A tryptophan sits on a helix of the target, the DNA polymerase beta-like region from Methanospirillum, with glutamates on one side of it in the sequence and an arginine one turn along. An antibody Fv is modelled against this site and mutated, each design being compared with the running best. Every structure and every verdict on binding here comes from computation, not experiment.

Target: MDTQAVDEVIDWFCRKLEESGIRVTMIVLFGSYAKNRISQHSDIDLAVITPDFENVHILDRIPMVSEAEWSTVRKFNVPLDLILLTPEEYEQEDSIRMSFVRQGKCMPVHA

Starting Fv: VH: QVQLQQSGAELVRPGTSVKVSCKASGYTNKYMEFEWIKQRPGQGLEWIGVIDMNDDYINYNEKFRVKATLTADKSSSTAYMQLSSLTSDDSAVYFCARSPFDYWGQGTLVTVSA VL: DIVMTQAAPSVPVTPGESVSISCRSSKSLLSSNGDKYIFWFLQRPGQSPQVLIYRLSERASGVPDRFSGSGSGTAFTLRISRVEAEDVGVYYCMQLLDRRDTFGSGTRLEIK

Numbering is sequential along each chain. Antibody residues are marked VH or VL, and unmarked residues belong to the target.

At the start, Trp70 is surrounded by VH Pro100 and VL Tyr37, Phe39 and Leu96, among others, while Arg74 pairs with VH Glu35 and VL Asp101. CDR-H2 lies against Trp12, Arg15, Lys16 and Glu19, and CDR-L1 reaches His41 and Asp43.

## Design 1

VH N29T + VL K36V is predicted to be very harmful, leaving no reliable pose. In CDR-H1, VH Asn29 rested on Ser20. In CDR-L1, VL Lys36 formed a salt bridge with Glu69 and a hydrogen bond to the Leu80 backbone. Valine can make neither, though the threonine may share the blame.

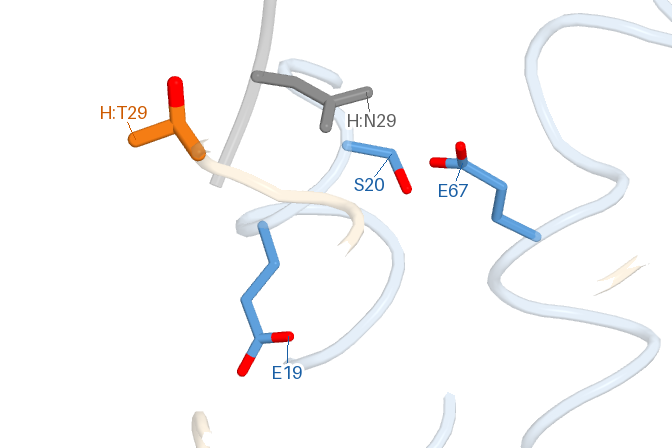
VH N29T laid onto the earlier pose near Glu19, Ser20 and Glu67, with the old side chain gray, the new one orange and target residues blue. The close-ups each come from a single predicted structure, whose polar contacts are dashed; the text counts only contacts that most of the models share.

## Design 2

For VL L96Y + D101E, both in CDR-L3, the prediction is severe harm, and the Fv cannot be placed with confidence. VL Leu96 lay against Trp70, and VL Asp101 paired with Arg74. Both replacements are larger, so crowding is plausible even though the charge is preserved.

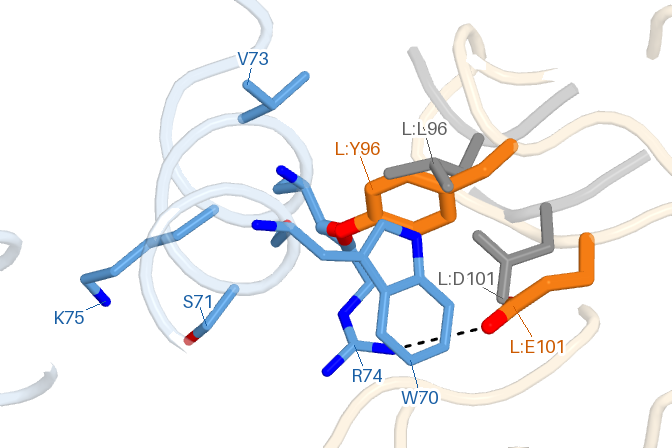
VL L96Y + D101E with Trp70, Ser71, Val73, Arg74 and Lys75.

## Design 3

VL Y37F + L97I is predicted to be harmful. VL Phe37 still covers Glu69, Trp70 and Val73, but without a hydroxyl it loses the hydrogen bonds to Glu69 and the Leu80 backbone. Both positions also let go of Pro79, with VL Ile97 merely grazing Asn77. Either loss could matter.

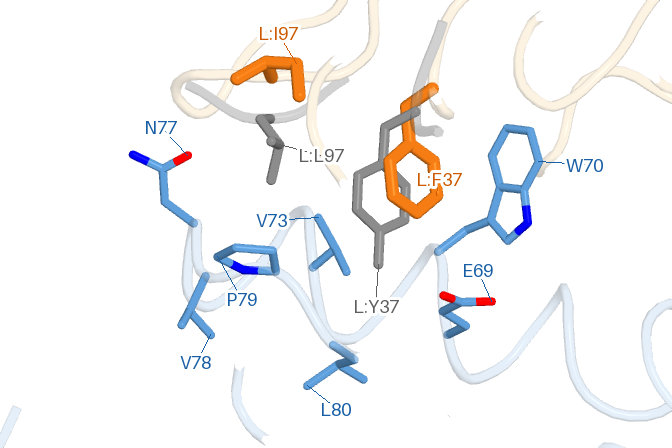
VL Y37F + L97I with Glu69, Trp70, Val73 and Asn77 through Leu80.

## Design 4

VL L30P + G34A, in CDR-L1, is predicted to be helpful and becomes the running best. VL Pro30 keeps the backbone hydrogen bond to His41 and now also packs against it, while VL Ala34 brushes Pro79, where glycine had no steady contact. Both restrict the backbone and may steady the loop. Elsewhere, VH Pro100 settles against Ser66 and Glu67, and the gain comes despite losing the salt bridge from VL Lys36 to Glu69.

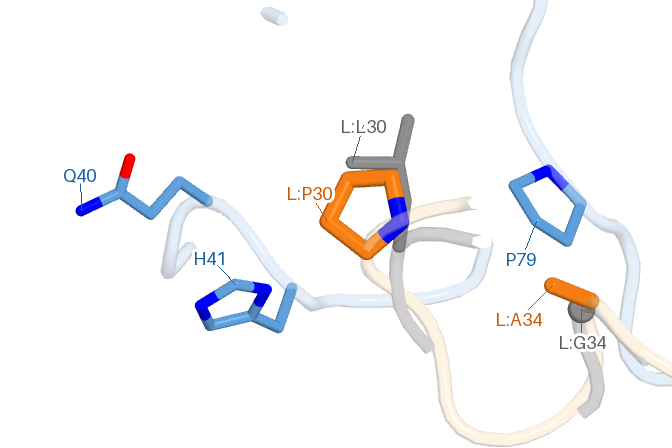
VL L30P + G34A with Gln40, His41 and Pro79.

## Design 5

With VH D52V + VL L96E, the predicted effect is very harmful, and no dependable pose emerges. Valine removes the CDR-H2 salt bridge from VH Asp52 to Lys16, along with an unfavorable approach to Glu19. Glutamate puts a charge where VL Leu96 nestled among Trp70, Val73 and Arg74, which is probably costly to bury.

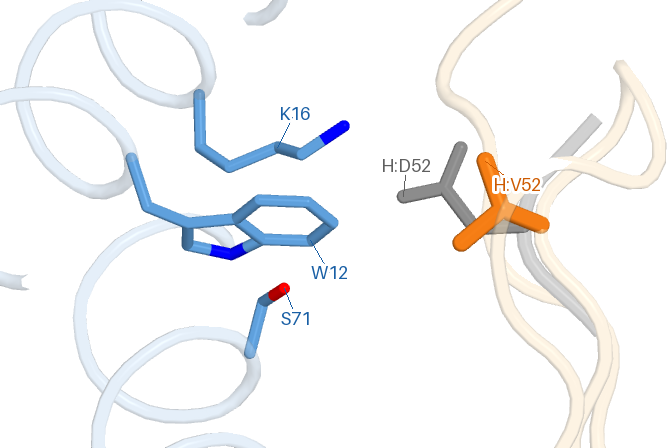
VH D52V laid onto the earlier pose, with Trp12, Lys16 and Ser71.

## Design 6

VL S31D + Y37F is predicted to do great harm. VL Ser31 hydrogen-bonded to Asp43, whereas aspartate sets one negative charge beside another. VL Phe37 again lacks the tyrosine's hydrogen bonds and now retains only its packing on Trp70 and Val73. Repulsion probably compounds the missing hydroxyl.

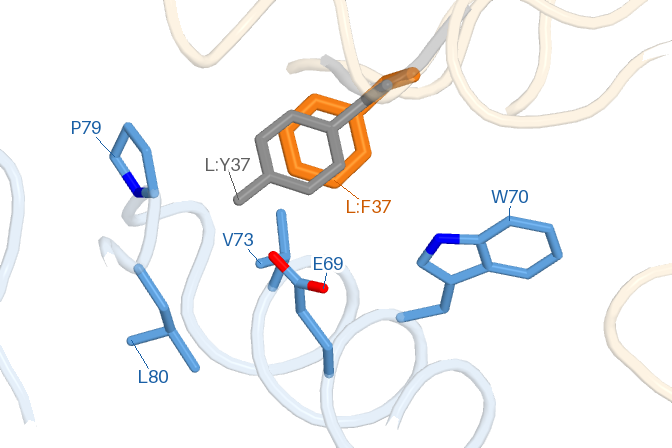
VL Y37F with Glu69, Trp70, Val73, Pro79 and Leu80.

## Design 7

VH S99T + VL S31P is predicted to be harmless but no improvement, so it is not kept. In CDR-H3, threonine gives up the serine's hydrogen bond to Arg74. VL Pro31 exchanges the bond to Asp43 for packing on His41. Neither serine seems essential, although new contacts, such as VH Asn29 bonding to Glu67, may compensate.

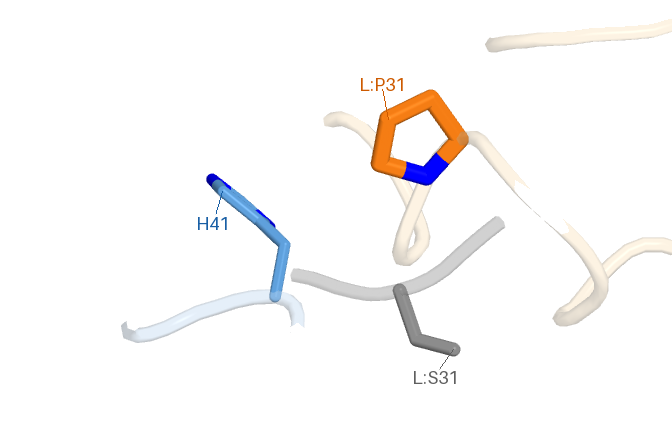
VL S31P beside His41, with the old binder laid onto the new pose.

## Design 8

Predicted to be very harmful, VH D55Y + VL R99I yields no credible placement. VH Asp55 touched Trp12 and paired with Arg15 and Lys16, a basic patch that suits a carboxylate. VL Arg99, in CDR-L3, lay along Arg74 and Asn77 and hydrogen-bonded to the Lys75 backbone. Both mutations discard charged side chains, and their effects cannot be separated.

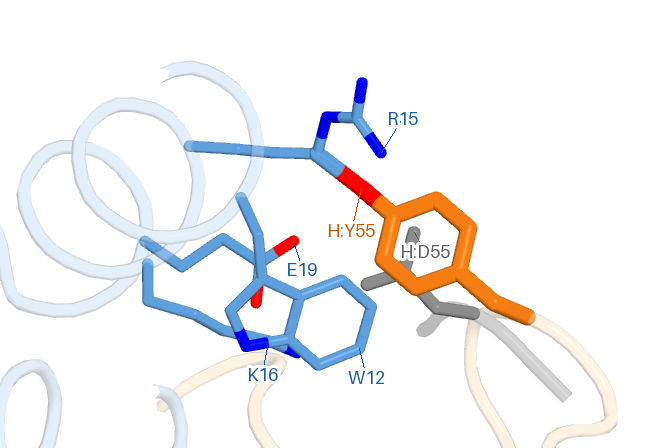
VH D55Y with Trp12, Arg15, Lys16 and Glu19.

## Design 9

VH K30R + E33I, in CDR-H1, is predicted to be severely harmful, and the pose becomes uncertain. VH Lys30 packed against Glu19 and bonded to it backbone to backbone, which arginine could in principle preserve. Isoleucine is the likelier culprit, since it cannot replace the hydrogen bond from VH Glu33 to Ser71 or its salt bridge with Arg74.

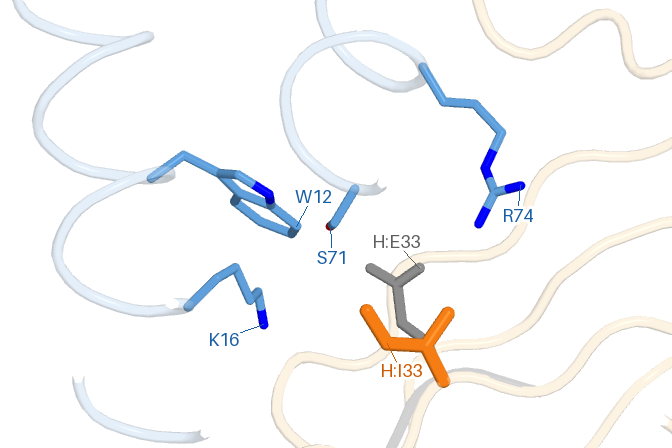
VH E33I laid onto the earlier pose, with Trp12, Lys16, Ser71 and Arg74.

## Design 10

The prediction for VH Y31D + E35D is also very harmful, with no trustworthy pose. VH Tyr31 spanned Glu19 and Glu67, an unwelcoming place for another acid. Shortening VH Glu35 may also pull its carboxylate out of reach of Arg74.

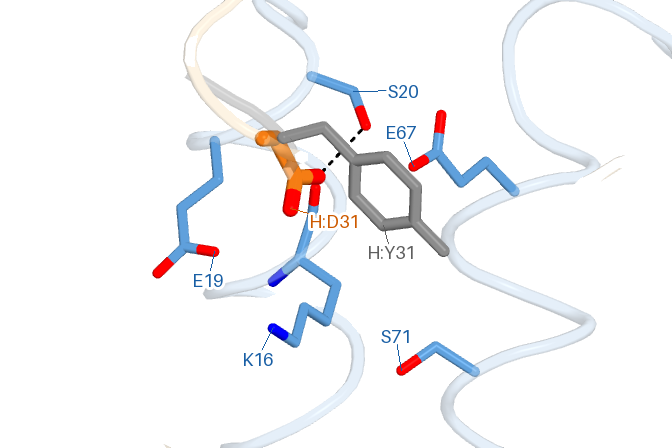
VH Y31D with Lys16, Glu19, Ser20, Glu67 and Ser71.

## Design 11

VH Y57W + VL R99S is predicted to be helpful, and both mutations join the running best. In CDR-H2, VH Trp57 keeps the tyrosine's contacts with Trp12 and Lys75 and extends to Arg74. VL Ser99 gives up the bond to the Lys75 backbone but hydrogen-bonds to the Arg74 backbone and, through its own backbone, to Asn77. A broader ring and one less positive charge may both suit this basic stretch.

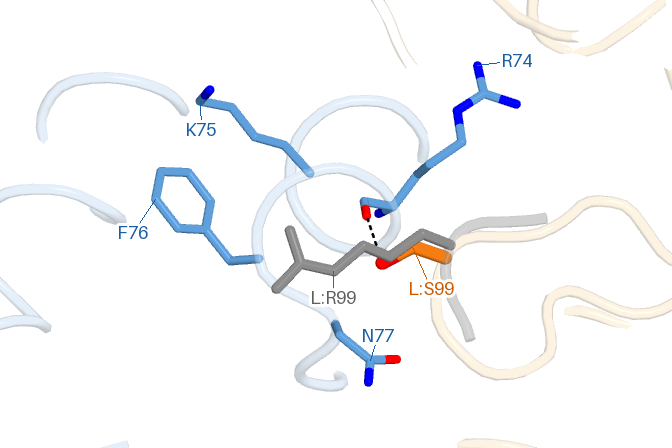
VL R99S with Arg74, Lys75, Phe76 and Asn77.

## Design 12

VH W57D + VL F39L is predicted to be harmful. VH Asp57 gains a salt bridge with Lys75 and still touches Trp12, but leaves Arg74. VL Leu39 loses the phenylalanine's contact with Trp70. The new charge pair apparently cannot repay the combined loss of aromatic packing.

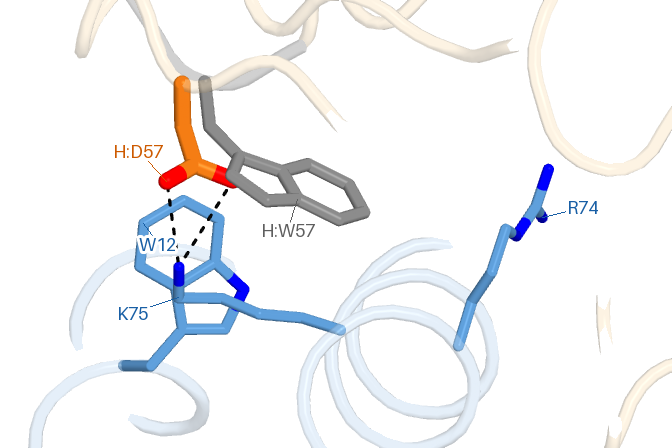
VH W57D with Trp12, Arg74 and Lys75.

## Design 13

Severe harm is predicted for VH N29E + VL L96E, which has no convincing pose. VH Asn29 touched Ser20 and hydrogen-bonded to Glu67, which a glutamate would probably repel. VL Leu96 again trades its packing around Trp70 for a charge. Every replacement of this leucine has accompanied a lost pose, though always alongside another mutation.

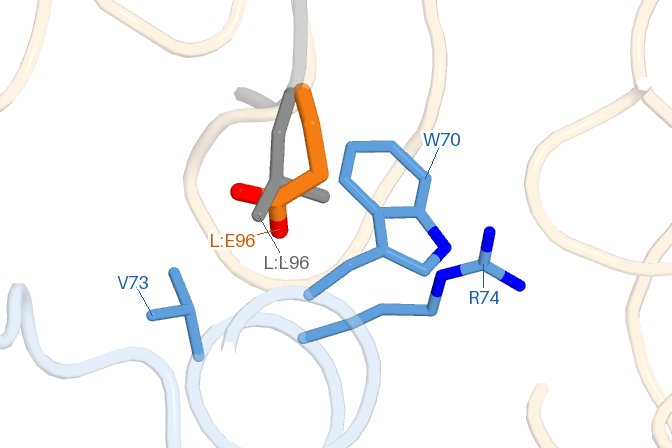
VL L96E with Trp70, Val73 and Arg74.

## Design 14

VH K30D + W57Y is predicted to be harmful. VH Asp30 holds the backbone hydrogen bond to Glu19 but no longer packs against it, and the restored VH Tyr57 falls short of Arg74. This fits a preference for tryptophan, although an acid beside Glu19 could also explain the decline.

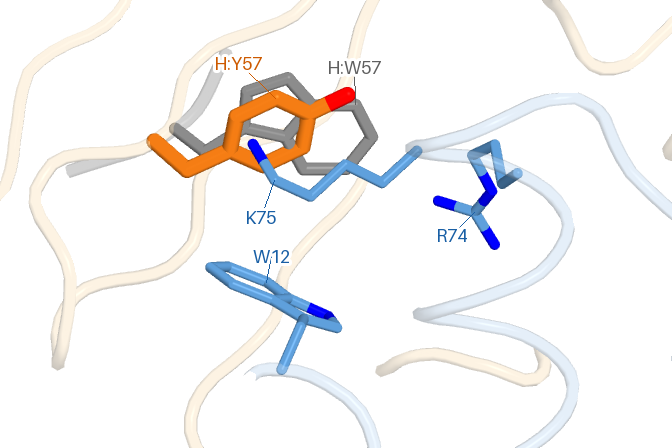
VH W57Y with Trp12, Arg74 and Lys75.

## Design 15

For VL N33V + D35L, in CDR-L1, the predicted effect is harmful. VL Val33 lies against Asp43 and Asp81 but loses the asparagine's hydrogen bond to the Leu80 backbone, and a nonpolar group seems a poor match for these acids. VL position 35 has no steady contact before or after, so contacts do not reveal its role.

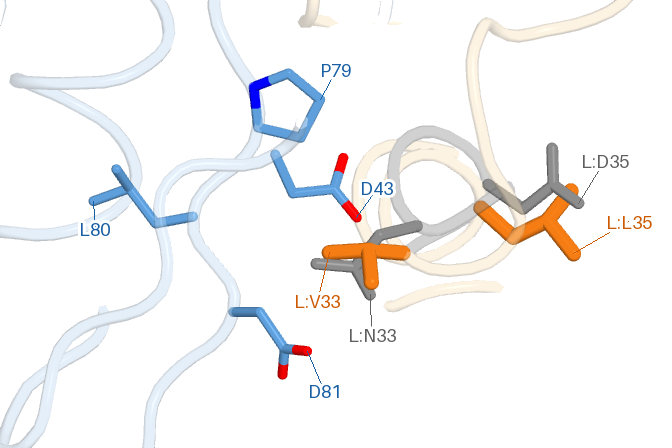
VL N33V + D35L with Asp43, Pro79, Leu80 and Asp81.

## Design 16

VL N33V + D101V is predicted to be very harmful. This time VL Val33 touches only Pro79, leaving Asp43 and Leu80. VL Val101 just skims Arg74, and the salt bridge is gone. The steeper decline than in design 15 suggests that this charge pair matters.

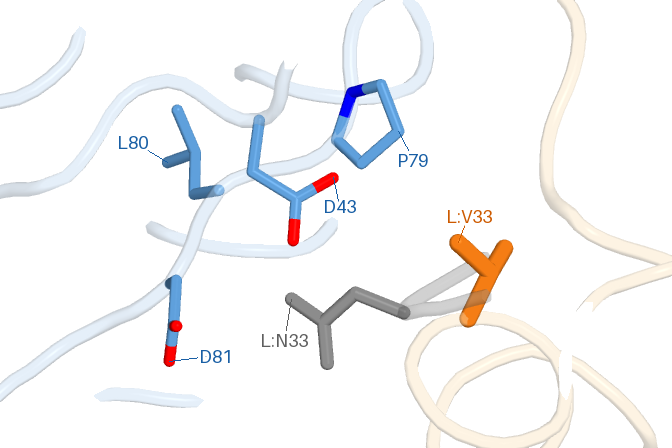
VL N33V with Asp43, Pro79, Leu80 and Asp81.

## Design 17

VH F101L + VL D101V brings plain predicted harm. In CDR-H3, leucine maintains the phenylalanine's contact with Trp70, while VL Val101 again forfeits the Arg74 salt bridge. That loss is the more evident cause, though the smaller side chain at VH position 101 may contribute.

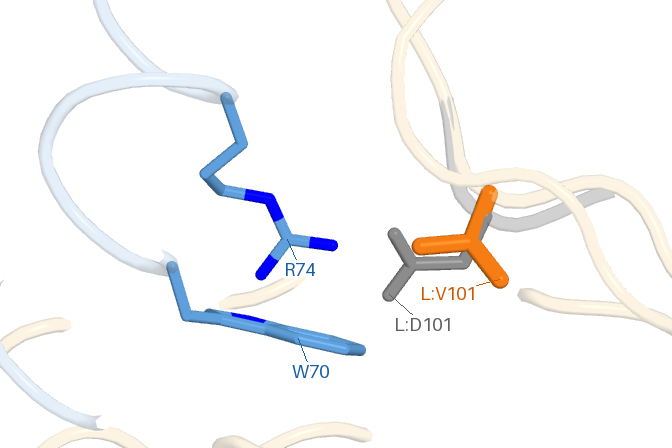
VL D101V with Trp70 and Arg74.

## Design 18

VH P100E + VL S99A is predicted to be very harmful, leaving the binding mode unresolved. VH Pro100 fitted against Glu67 and Trp70, where glutamate would bring like charges together and could loosen CDR-H3. Alanine removes the VL Ser99 hydroxyl, the likely donor to the Arg74 backbone.

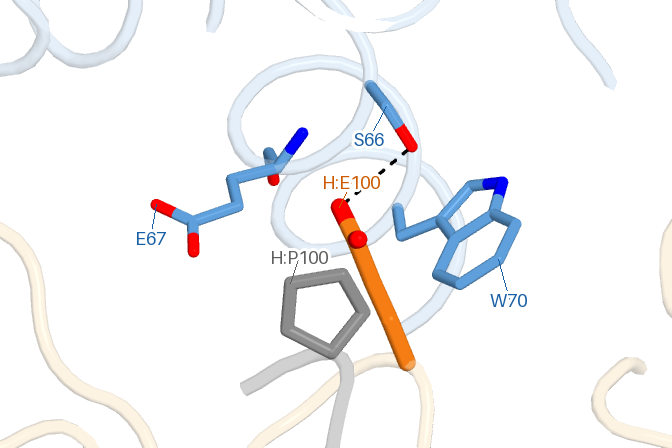
VH P100E with Ser66, Glu67 and Trp70.

## What the target wants

The overall best is design 11, carrying VH Y57W and VL L30P + G34A + R99S. It is predicted to bind far better than the starting Fv, with moderate confidence in the modelled interface.

Final Fv: VH: QVQLQQSGAELVRPGTSVKVSCKASGYTNKYMEFEWIKQRPGQGLEWIGVIDMNDDWINYNEKFRVKATLTADKSSSTAYMQLSSLTSDDSAVYFCARSPFDYWGQGTLVTVSA VL: DIVMTQAAPSVPVTPGESVSISCRSSKSLPSSNADKYIFWFLQRPGQSPQVLIYRLSERASGVPDRFSGSGSGTAFTLRISRVEAEDVGVYYCMQLLDSRDTFGSGTRLEIK

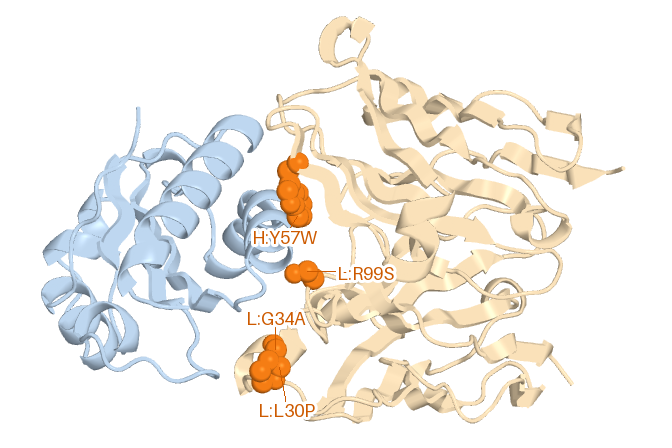
The final complex, with the target pale blue, the binder pale orange and side chains that differ from the start shown as orange spheres.

Since mutations always came in pairs, preferences at single positions remain inferences. The predictions favor a nonpolar cradle for Trp70, built from VH Pro100 and Phe101 and VL Phe39 and Leu96, with VL Tyr37 adding a ring and a hydroxyl for Glu69. They favor carboxylates of the original lengths around Arg74, at VH Glu33, VH Glu35 and VL Asp101, and acids facing Arg15 and Lys16, at VH Asp52 and Asp55.

At the edges, they favor a broad aromatic at VH position 57, a small polar residue at VL position 99, and a CDR-L1 with VL Pro30, Ala34 and a hydrogen-bonding Asn33. They disfavor new acids beside Glu19, Asp43 or Glu67, charge or extra bulk at VL position 96, and nonpolar replacements for the salt-bridge partners of Arg74.